Antibody substitutions against a CopG family regulator

The target is a CopG family transcriptional regulator from Halobacteriales.

Target sequence: MDSIPYKLRRSKVNEGRDQIPFFLREEVVADEDHLQDRLEDDLGEQVYKSDYREAAMVVAQRNPDLVAAVLREWGYDLR

Starting antibody Fv, numbered sequentially along each chain: VH: EVQLQQSGPELVKPGASVKISCKASGYNFIEYRMNWVKQSHGKNLEWIGLIGPGYGRTRYNQKFKGKATLTVDKSSRTAYMELLSLTSEDSAVYYCAREDDNDNSLDVWGAGTTVTVSS VL: DIQMTQTTSSLSASLGDRVTISCRASQDISKGLHWYQQKPDGTVNLLIFYADDLESGVPSRFSGSGSGTDYSLTISNLEQEDIATYFCQQSKFLPLTFGGGTKLEIK

The predicted pose of the binder on its target:
């Protein structure tokens, strides 16, 4: 892991990133307004969508039980 | 093709209000914040505010609180700005502009709506 | 609020020239700086985003540079269609703020 934080060492917002398309339902996309507003309030600056989307994926990867809970709500693991 | 189509010019009397529309097409309307910008005398650009069209959450430039009200109609993919209690200082060209979701630039602009407040 | 200063309000140059338009922010905006072209008919187009990234469809004779508080737009090999007013704008902090604009004329 680099000792310099990614945001500070990059020369482009999406440096080192590949674009990965998502299929998201309308209500999921709409809810990003709330997330974006909350993060910008908390961090005191505007936050790039690609940054908070990648951060959300890292959080999901670190918290597989939370992801599984959502998938069960969608019907995975039904008995 | 991404487009923002603004309503036509307005000639209004002092003290009245006006509502300007900005119809979006060619993209997923709820994914991008819509910004509004005032241009006075063909020179100065001032940011009025933005609206997130998902739930209609707004952020205003303090200068325009009480003057401007931003709304959206998701079903018609149209953003609106209402200007209240018009004075000659409100005579300007008003633009809507889409905020790019990767870099926060204003990547698509409407053609502008001229508001003229007559004495 | 972040003040954006374009010290040159108007600029006159010849076809084929290279011109540079400066923009200074009152504090560090971390390359959250964009350049817009406003044609005489009022049409506004994004040229450069994130200080130095060229918007799709914009001619390569346009380029941007800078970081921190100091930014510039360079137009090489000026063409007649480049007659316009050029604005910088910062997006790191709300409220969004614009420079005062630089009107470019071809003599």
């Amino acid at each position: 892991m680099d000792s310099i934080p990614y945001k500070l060492r990059r020369s482009k917002v999406n440096e080192g990133r590949d674009q990965i398309p998502f299929f998201l339902r309308e209500e999921v996309v709409a809810d990003e307004d709330h997330l974006q507003d909350r993060l910008e309030d908390d961090l005191g600056e505007q936050v790039y969508k690609s940054d908070y989307r990648e951060a959300a994926m890292v959080v999901a990867q670190r918290n597989p039980d939370l992801v599984a809970a959502v998938l069960r709500e969608w019907g995975y693991d039904l008995r | 093709e991404v487009q923002l189509q603004q309503s036509g010019p307005e000639l209004v009397k002092p003290g009245a209000s006006v509502k300007i529309s900005c119809k979006a097409s060619g993209y997923n309307f709820i994914e991008y914040r819509m910004n509004w910008v005032k241009q006075s005398h063909g020179k100065n650009l001032e940011w009025i505010g933005l609206i997130g069209p998902g739930y209609g959450r707004t952020r205003y430039n303090q200068k325009f609180k009480g003057k401007a009200t931003l709304t959206v109609d998701k079903s018609s993919r149209t953003a609106y700005m209402e200007l209240l209690s018009l004075t000659s200082e409100d005579s300007a060209v008003y633009y809507c502009a889409r905020e790019d979701d990767n870099d926060n630039s204003l990547d698509v602009w409407g053609a502008g709506t001229t508001v003229t407040v007559s004495s | 609020d972040i003040q954006m200063t374009q010290t040159t309000s108007s600029l006159s140059a010849s076809l084929g020239d290279r011109v540079t338009i400066s923009c200074r922010a009152s504090q560090d905006i971390s390359k959250g700086l964009h350049w817009y072209q406003q044609k005489p008919d009022g049409t506004v187009n994004l040229l450069i985003f994130y200080a130095d990234d060229l918007e799709s469809g914009v001619p390569s004779r346009f380029s941007g540079s800078g970081s921190g508080t100091d930014y510039s737009l360079t137009i090489s090999n000026l063409e007649q269609e480049d007659i316009a007013t050029y604005f910088c704008q910062q997006s790191k902090f709300l409220p969004l703020t614009f420079g005062g604009g630089t009107k470019l004329e071809i003599k």

Nothing here is measured in a lab: every structure and every outcome comes from a model's prediction.

Step 1. What happens if we change heavy tyrosine 55 to arginine and light serine 91 to alanine?

Result: Predicted binding is about the same, so the starting design remains the parent sequence. In CDR-H2, arginine replaces a hydrogen bond to target Asp31 with a salt bridge and reaches the backbone of target Glu27. Meanwhile, light position 91 and heavy Arg33 lose hydrogen bonds to target Gln46, and heavy Gly54 loses one to target Asp33. Gains and losses may cancel.

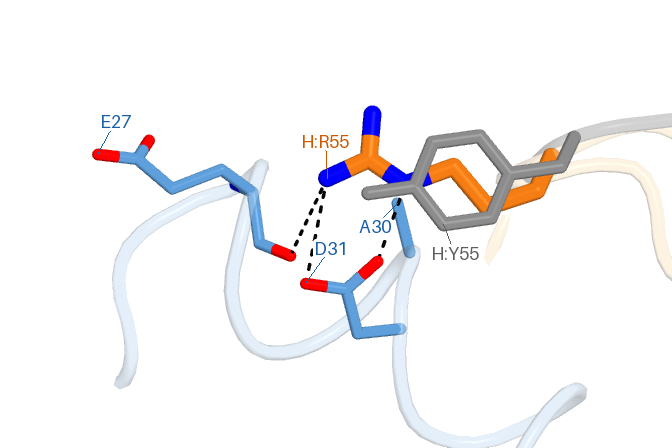
Heavy tyrosine 55 to arginine, with the old side chain gray, the new one orange, and target Glu27, Ala30 and Asp31 blue. Dashes in these pictures mark polar contacts in a single prediction; a bond that most other predictions lack is treated as absent in the text.

Step 2. How about heavy arginine 57 to threonine with light lysine 92 to asparagine?

Result: The prediction hardly moves, and neither is kept. Threonine rests against target Asp37 without arginine's salt bridge. In CDR-L3, asparagine removes a positive charge near target Lys7 and keeps the backbone hydrogen bond to target Gln46. Relief from repulsion might offset the lost attraction.

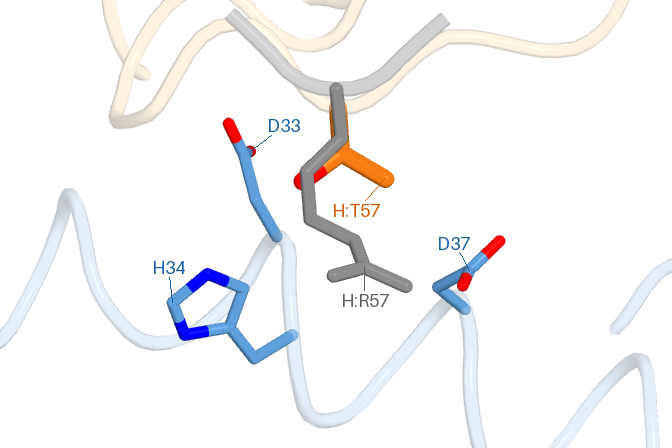
Heavy arginine 57 to threonine beside target Asp33, His34 and Asp37.

Step 3. What does light aspartate 52 to phenylalanine do?

Result: Predicted binding holds level, and the parent sequence stays. In CDR-L2, aspartate only grazes target Lys12, and phenylalanine only grazes target Ser11. The ring apparently finds little to grip.

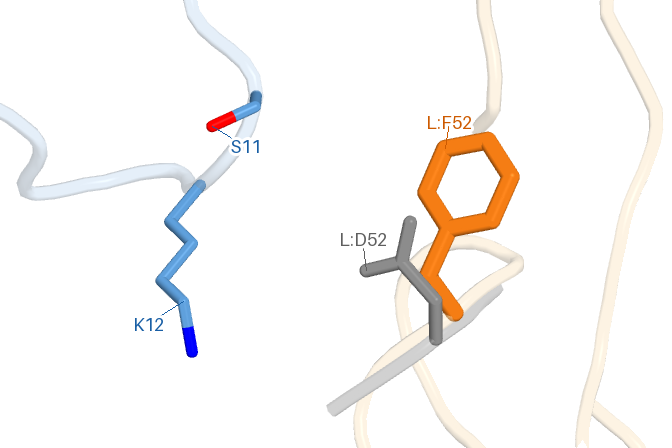
Light aspartate 52 to phenylalanine near target Ser11 and Lys12.

Step 4. Suppose we change heavy asparagine 102 to serine and light aspartate 53 to alanine?

Result: The prediction is a tie, so both are dropped. Either residue at heavy 102, in CDR-H3, merely skims the target. Alanine gives up the salt bridge to target Lys12, which suggests that this pairing is dispensable.

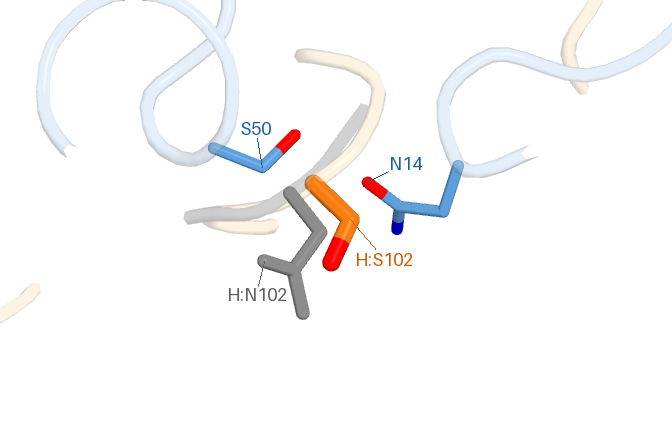
Heavy asparagine 102 to serine near target Asn14 and Ser50.

Step 5. What of heavy isoleucine 30 to phenylalanine with light lysine 92 to tyrosine?

Result: Predicted binding is weaker, and the pair is discarded. In CDR-H1, isoleucine lies against target Glu26, Val29 and Ala30, whereas phenylalanine reaches only Glu26. Tyrosine preserves lysine's contacts with target Glu45 and Gln46. Poorer fit at heavy 30 is a plausible cause, though the two substitutions cannot be separated.

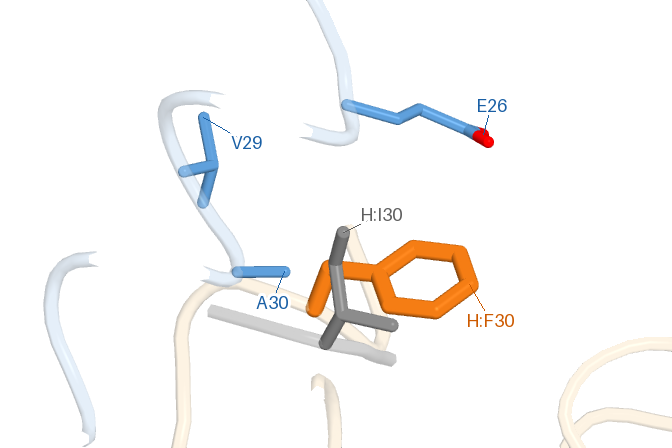
Heavy isoleucine 30 to phenylalanine beside target Glu26, Val29 and Ala30.

Step 6. What follows from heavy aspartate 101 to asparagine and light lysine 31 to asparagine?

Result: Predicted binding is essentially unchanged, and we keep the parent sequence. Heavy 101 loses its salt bridge to target Lys49 but still nestles against it and bonds to its backbone. Light 31 lets go of the backbone of target Ser11. Neither lost interaction seems essential.

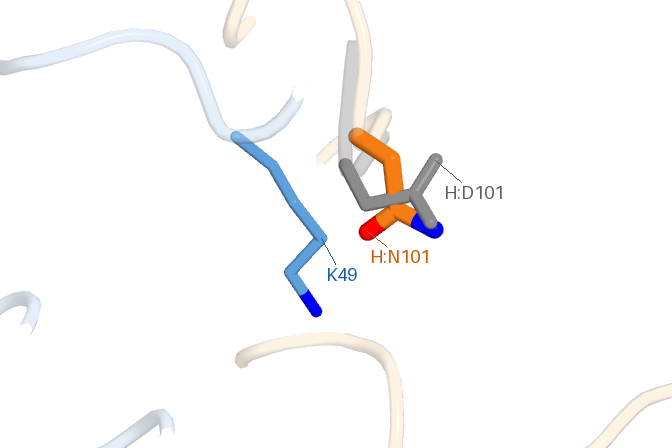
Heavy aspartate 101 to asparagine beside target Lys49.

Step 7. And heavy glycine 52 to proline?

Result: It draws level in the prediction and is not adopted. Proline presses against target Asp33, which glycine hardly reaches. Nearby, heavy Tyr55 loses its hydrogen bond to target Asp31 while other bonds form, so the loop seems to rearrange without net benefit.

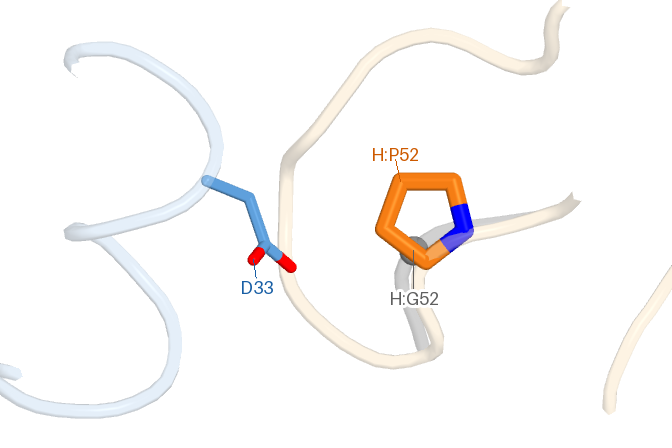
Heavy glycine 52 to proline beside target Asp33.

Step 8. How do heavy glycine 52 to alanine and heavy asparagine 102 to aspartate fare?

Result: They come out ahead in the prediction, and both enter the parent sequence. Alanine's methyl group meets target Asp33, while aspartate remains as peripheral as asparagine was. Proline also reached Asp33 without a gain, so that contact alone does not explain the outcome, and neither substitution can claim the credit.

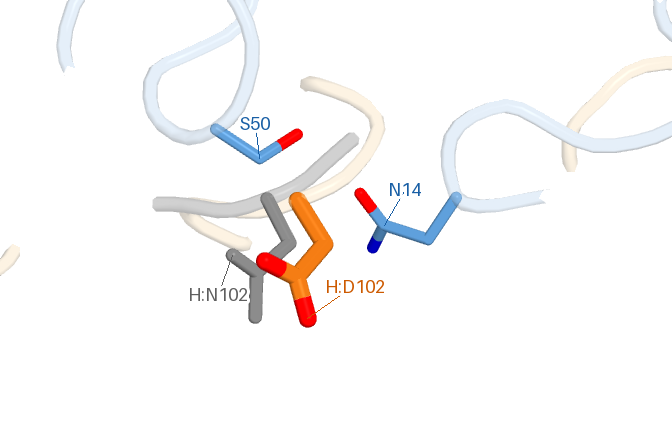
Heavy asparagine 102 to aspartate near target Asn14 and Ser50.

Step 9. What if heavy tyrosine 55 to arginine now accompanies heavy arginine 57 to asparagine?

Result: Predicted binding is stronger, and both are carried forward. Heavy Arg55 forms a salt bridge with target Asp31 while still lying against target Ala30 and His34. Heavy Asn57 trades a salt bridge for hydrogen bonds to target His34 and Asp37, and heavy Arg59 takes over the charge pairing with Asp37. Positive charge may now be better spaced along this acidic helix. Arginine 55 brought no gain in step 1, so its company may matter.

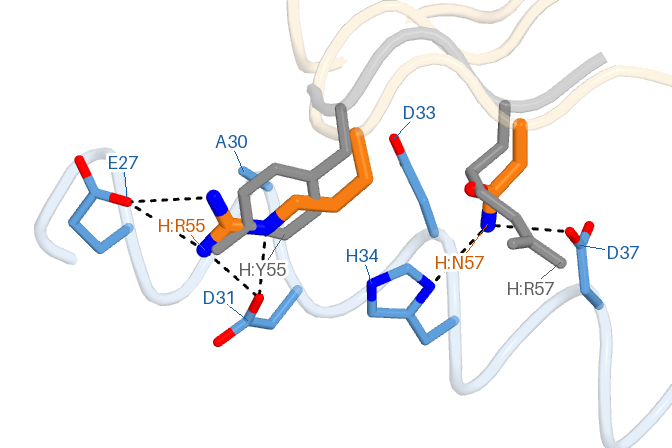
Heavy tyrosine 55 to arginine and arginine 57 to asparagine beside target Asp31, His34 and Asp37.

Step 10. Does heavy aspartate 103 to glutamate matter?

Result: The prediction shows no real difference, so aspartate stays. It brushes target Tyr48, and the longer glutamate adds only a glancing contact with target Val13.

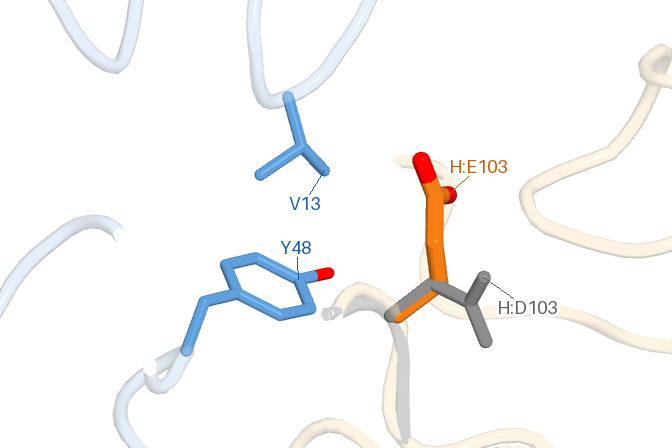
Heavy aspartate 103 to glutamate near target Val13 and Tyr48.

Step 11. What about heavy aspartate 102 to tyrosine?

Result: Predicted binding is much the same, and tyrosine is set aside. Its ring settles against target Ser50, which aspartate only skims. With serine also tolerated earlier, this position appears permissive.

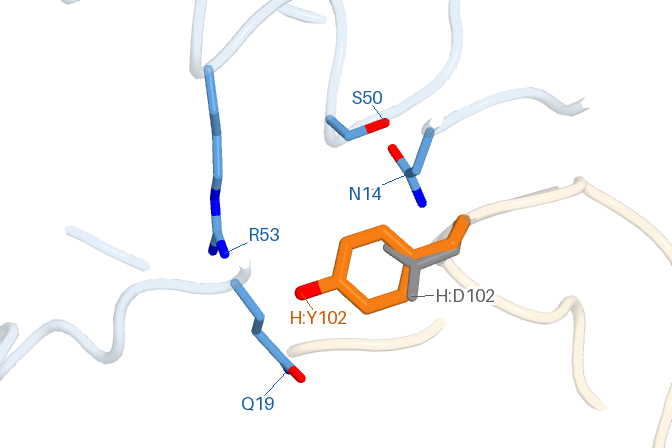
Heavy aspartate 102 to tyrosine near target Asn14, Gln19, Ser50 and Arg53.

Step 12. Where do heavy isoleucine 30 to glutamine and heavy arginine 33 to isoleucine take us?

Result: The variant comes out far behind in the prediction and is rejected. The model cannot place it reliably, so its contacts are unknown. In the parent sequence, heavy Ile30 rests on target Glu26 and Val29, while heavy Arg33 touches target Gln36, pairs with Glu40 and hydrogen-bonds to Gln46. Losing either set, or both, could be responsible.

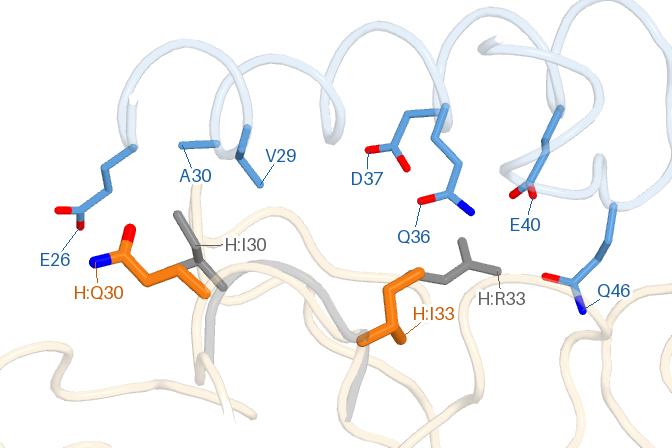
Heavy isoleucine 30 to glutamine and arginine 33 to isoleucine, laid onto the parent sequence's pose near target Glu26, Val29, Gln36, Glu40 and Gln46.

Step 13. What comes of light glycine 32 to glutamate with light phenylalanine 93 to glycine?

Result: Predicted binding is weaker, and neither is retained. In CDR-L1, where glycine scarcely meets the target, glutamate gains a salt bridge to target Lys7 and a hydrogen bond to target Tyr48, but sits near the negative target Glu45. Light 93 loses its ring's contact with Glu45. Repulsion or lost packing may outweigh the new bonds.

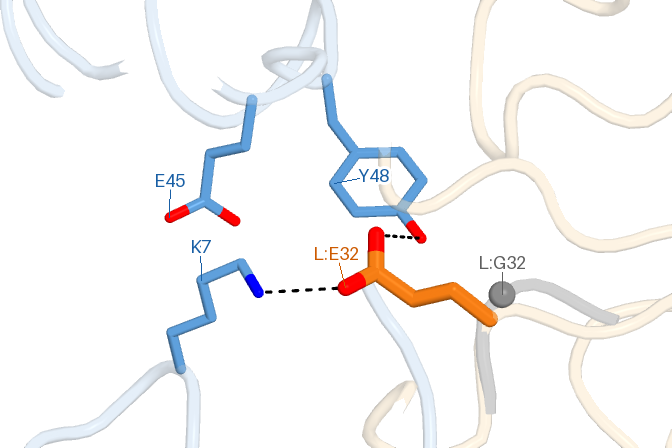
Light glycine 32 to glutamate among target Lys7, Glu45 and Tyr48.

Step 14. How does the design respond to heavy asparagine 57 to tyrosine and light serine 91 to proline?

Result: It comes out behind in the prediction, so the parent sequence stands. Tyrosine leans on target Asp33 and His34 but abandons target Asp37, and heavy Arg55 loses touch with His34. Proline keeps the backbone bond to target Gln46. The ring may crowd its neighbors, though proline's stiffness could also contribute.

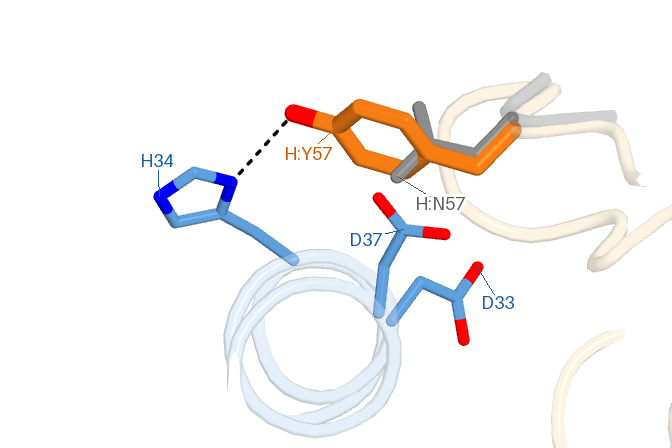
Heavy asparagine 57 to tyrosine beside target Asp33, His34 and Asp37.

Step 15. What if we swap acids, heavy glutamate 31 to aspartate and heavy aspartate 101 to glutamate?

Result: The prediction is level, and neither is taken up. Heavy 31 still bonds to target Lys49 through its backbone, so side-chain length may matter little. Heavy 101 keeps its salt bridge to Lys49 while losing the backbone bond.

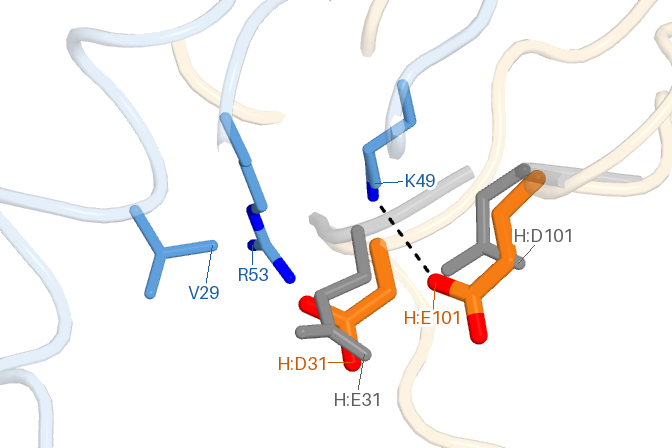
Heavy glutamate 31 to aspartate and aspartate 101 to glutamate near target Val29, Lys49 and Arg53.

Step 16. What is the effect of heavy glutamate 99 to glutamine?

Result: Predicted binding is stronger, and glutamine joins the parent sequence. In CDR-H3, glutamate hardly engages target Gln46, but glutamine hydrogen-bonds to it. Heavy Arg33 also gains a hydrogen bond to target Gln36 and a salt bridge to target Asp37. An amide can donate hydrogen bonds, and removing a negative charge may free that arginine for the target's acids.

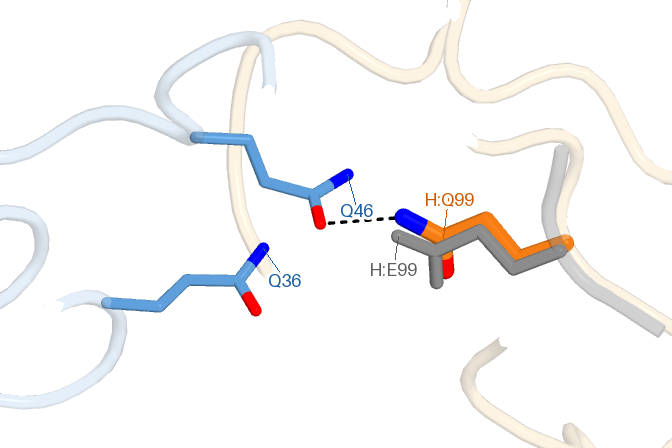
Heavy glutamate 99 to glutamine near target Gln36 and Gln46.

Step 17. And heavy isoleucine 30 to lysine?

Result: Lysine comes out behind in the prediction, so isoleucine stays. Lysine touches target Glu26 without forming a salt bridge and loses target Val29, while heavy Arg33 loses its hydrogen bond to target Gln36. As step 5 suggested, this spot seems to suit a compact, branched hydrophobic side chain.

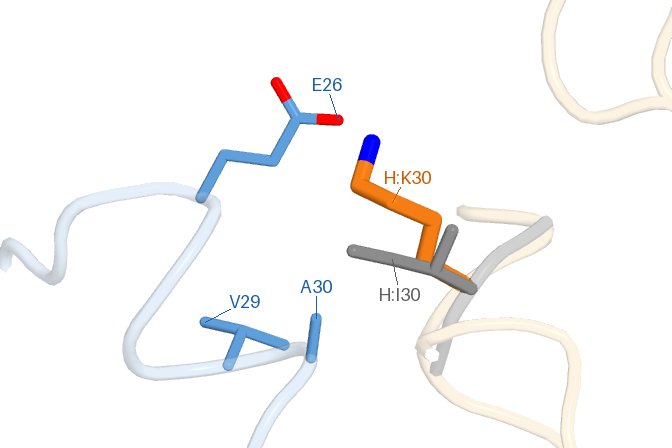
Heavy isoleucine 30 to lysine beside target Glu26, Val29 and Ala30.

The best design is the one from step 16, with heavy Ala52, Arg55, Asn57, Gln99 and Asp102. It comes out far ahead of the start in the prediction, with a confidently modelled interface.

Its sequence: VH: EVQLQQSGPELVKPGASVKISCKASGYNFIEYRMNWVKQSHGKNLEWIGLIAPGRGNTRYNQKFKGKATLTVDKSSRTAYMELLSLTSEDSAVYYCARQDDDDNSLDVWGAGTTVTVSS VL: DIQMTQTTSSLSASLGDRVTISCRASQDISKGLHWYQQKPDGTVNLLIFYADDLESGVPSRFSGSGSGTDYSLTISNLEQEDIATYFCQQSKFLPLTFGGGTKLEIK

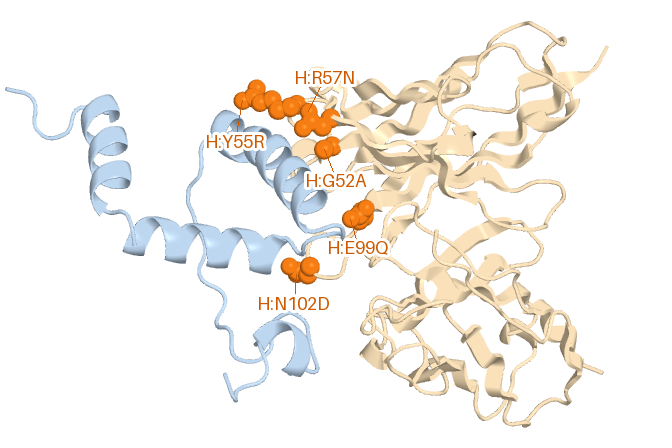
The final complex, with the target pale blue, the antibody pale orange, and side chains that differ from the start as orange spheres.

So what does this target want? Along its acidic helix, from Asp31 to Asp41, the predictions favor arginines at heavy 33, 55 and 59, with small alanine at heavy 52 and polar asparagine at heavy 57, although none of these is tested alone. The cleanest evidence supports isoleucine at heavy 30 against target Val29 and neutral glutamine at heavy 99 against target Gln46. Light 91 and 92 hold Gln46 through their backbones, and heavy 101, whether acid or amide, lies against target Lys49. Light 52 and 53 and heavy 102 and 103 appear tolerant.

The predictions argue against lysine at heavy 30 and a negative charge at heavy 99. Less certainly, since these come from paired substitutions, they disfavor rings at heavy 30 or 57, removal of heavy Arg33 or light Phe93, and an acid at light 32 beside target Glu45.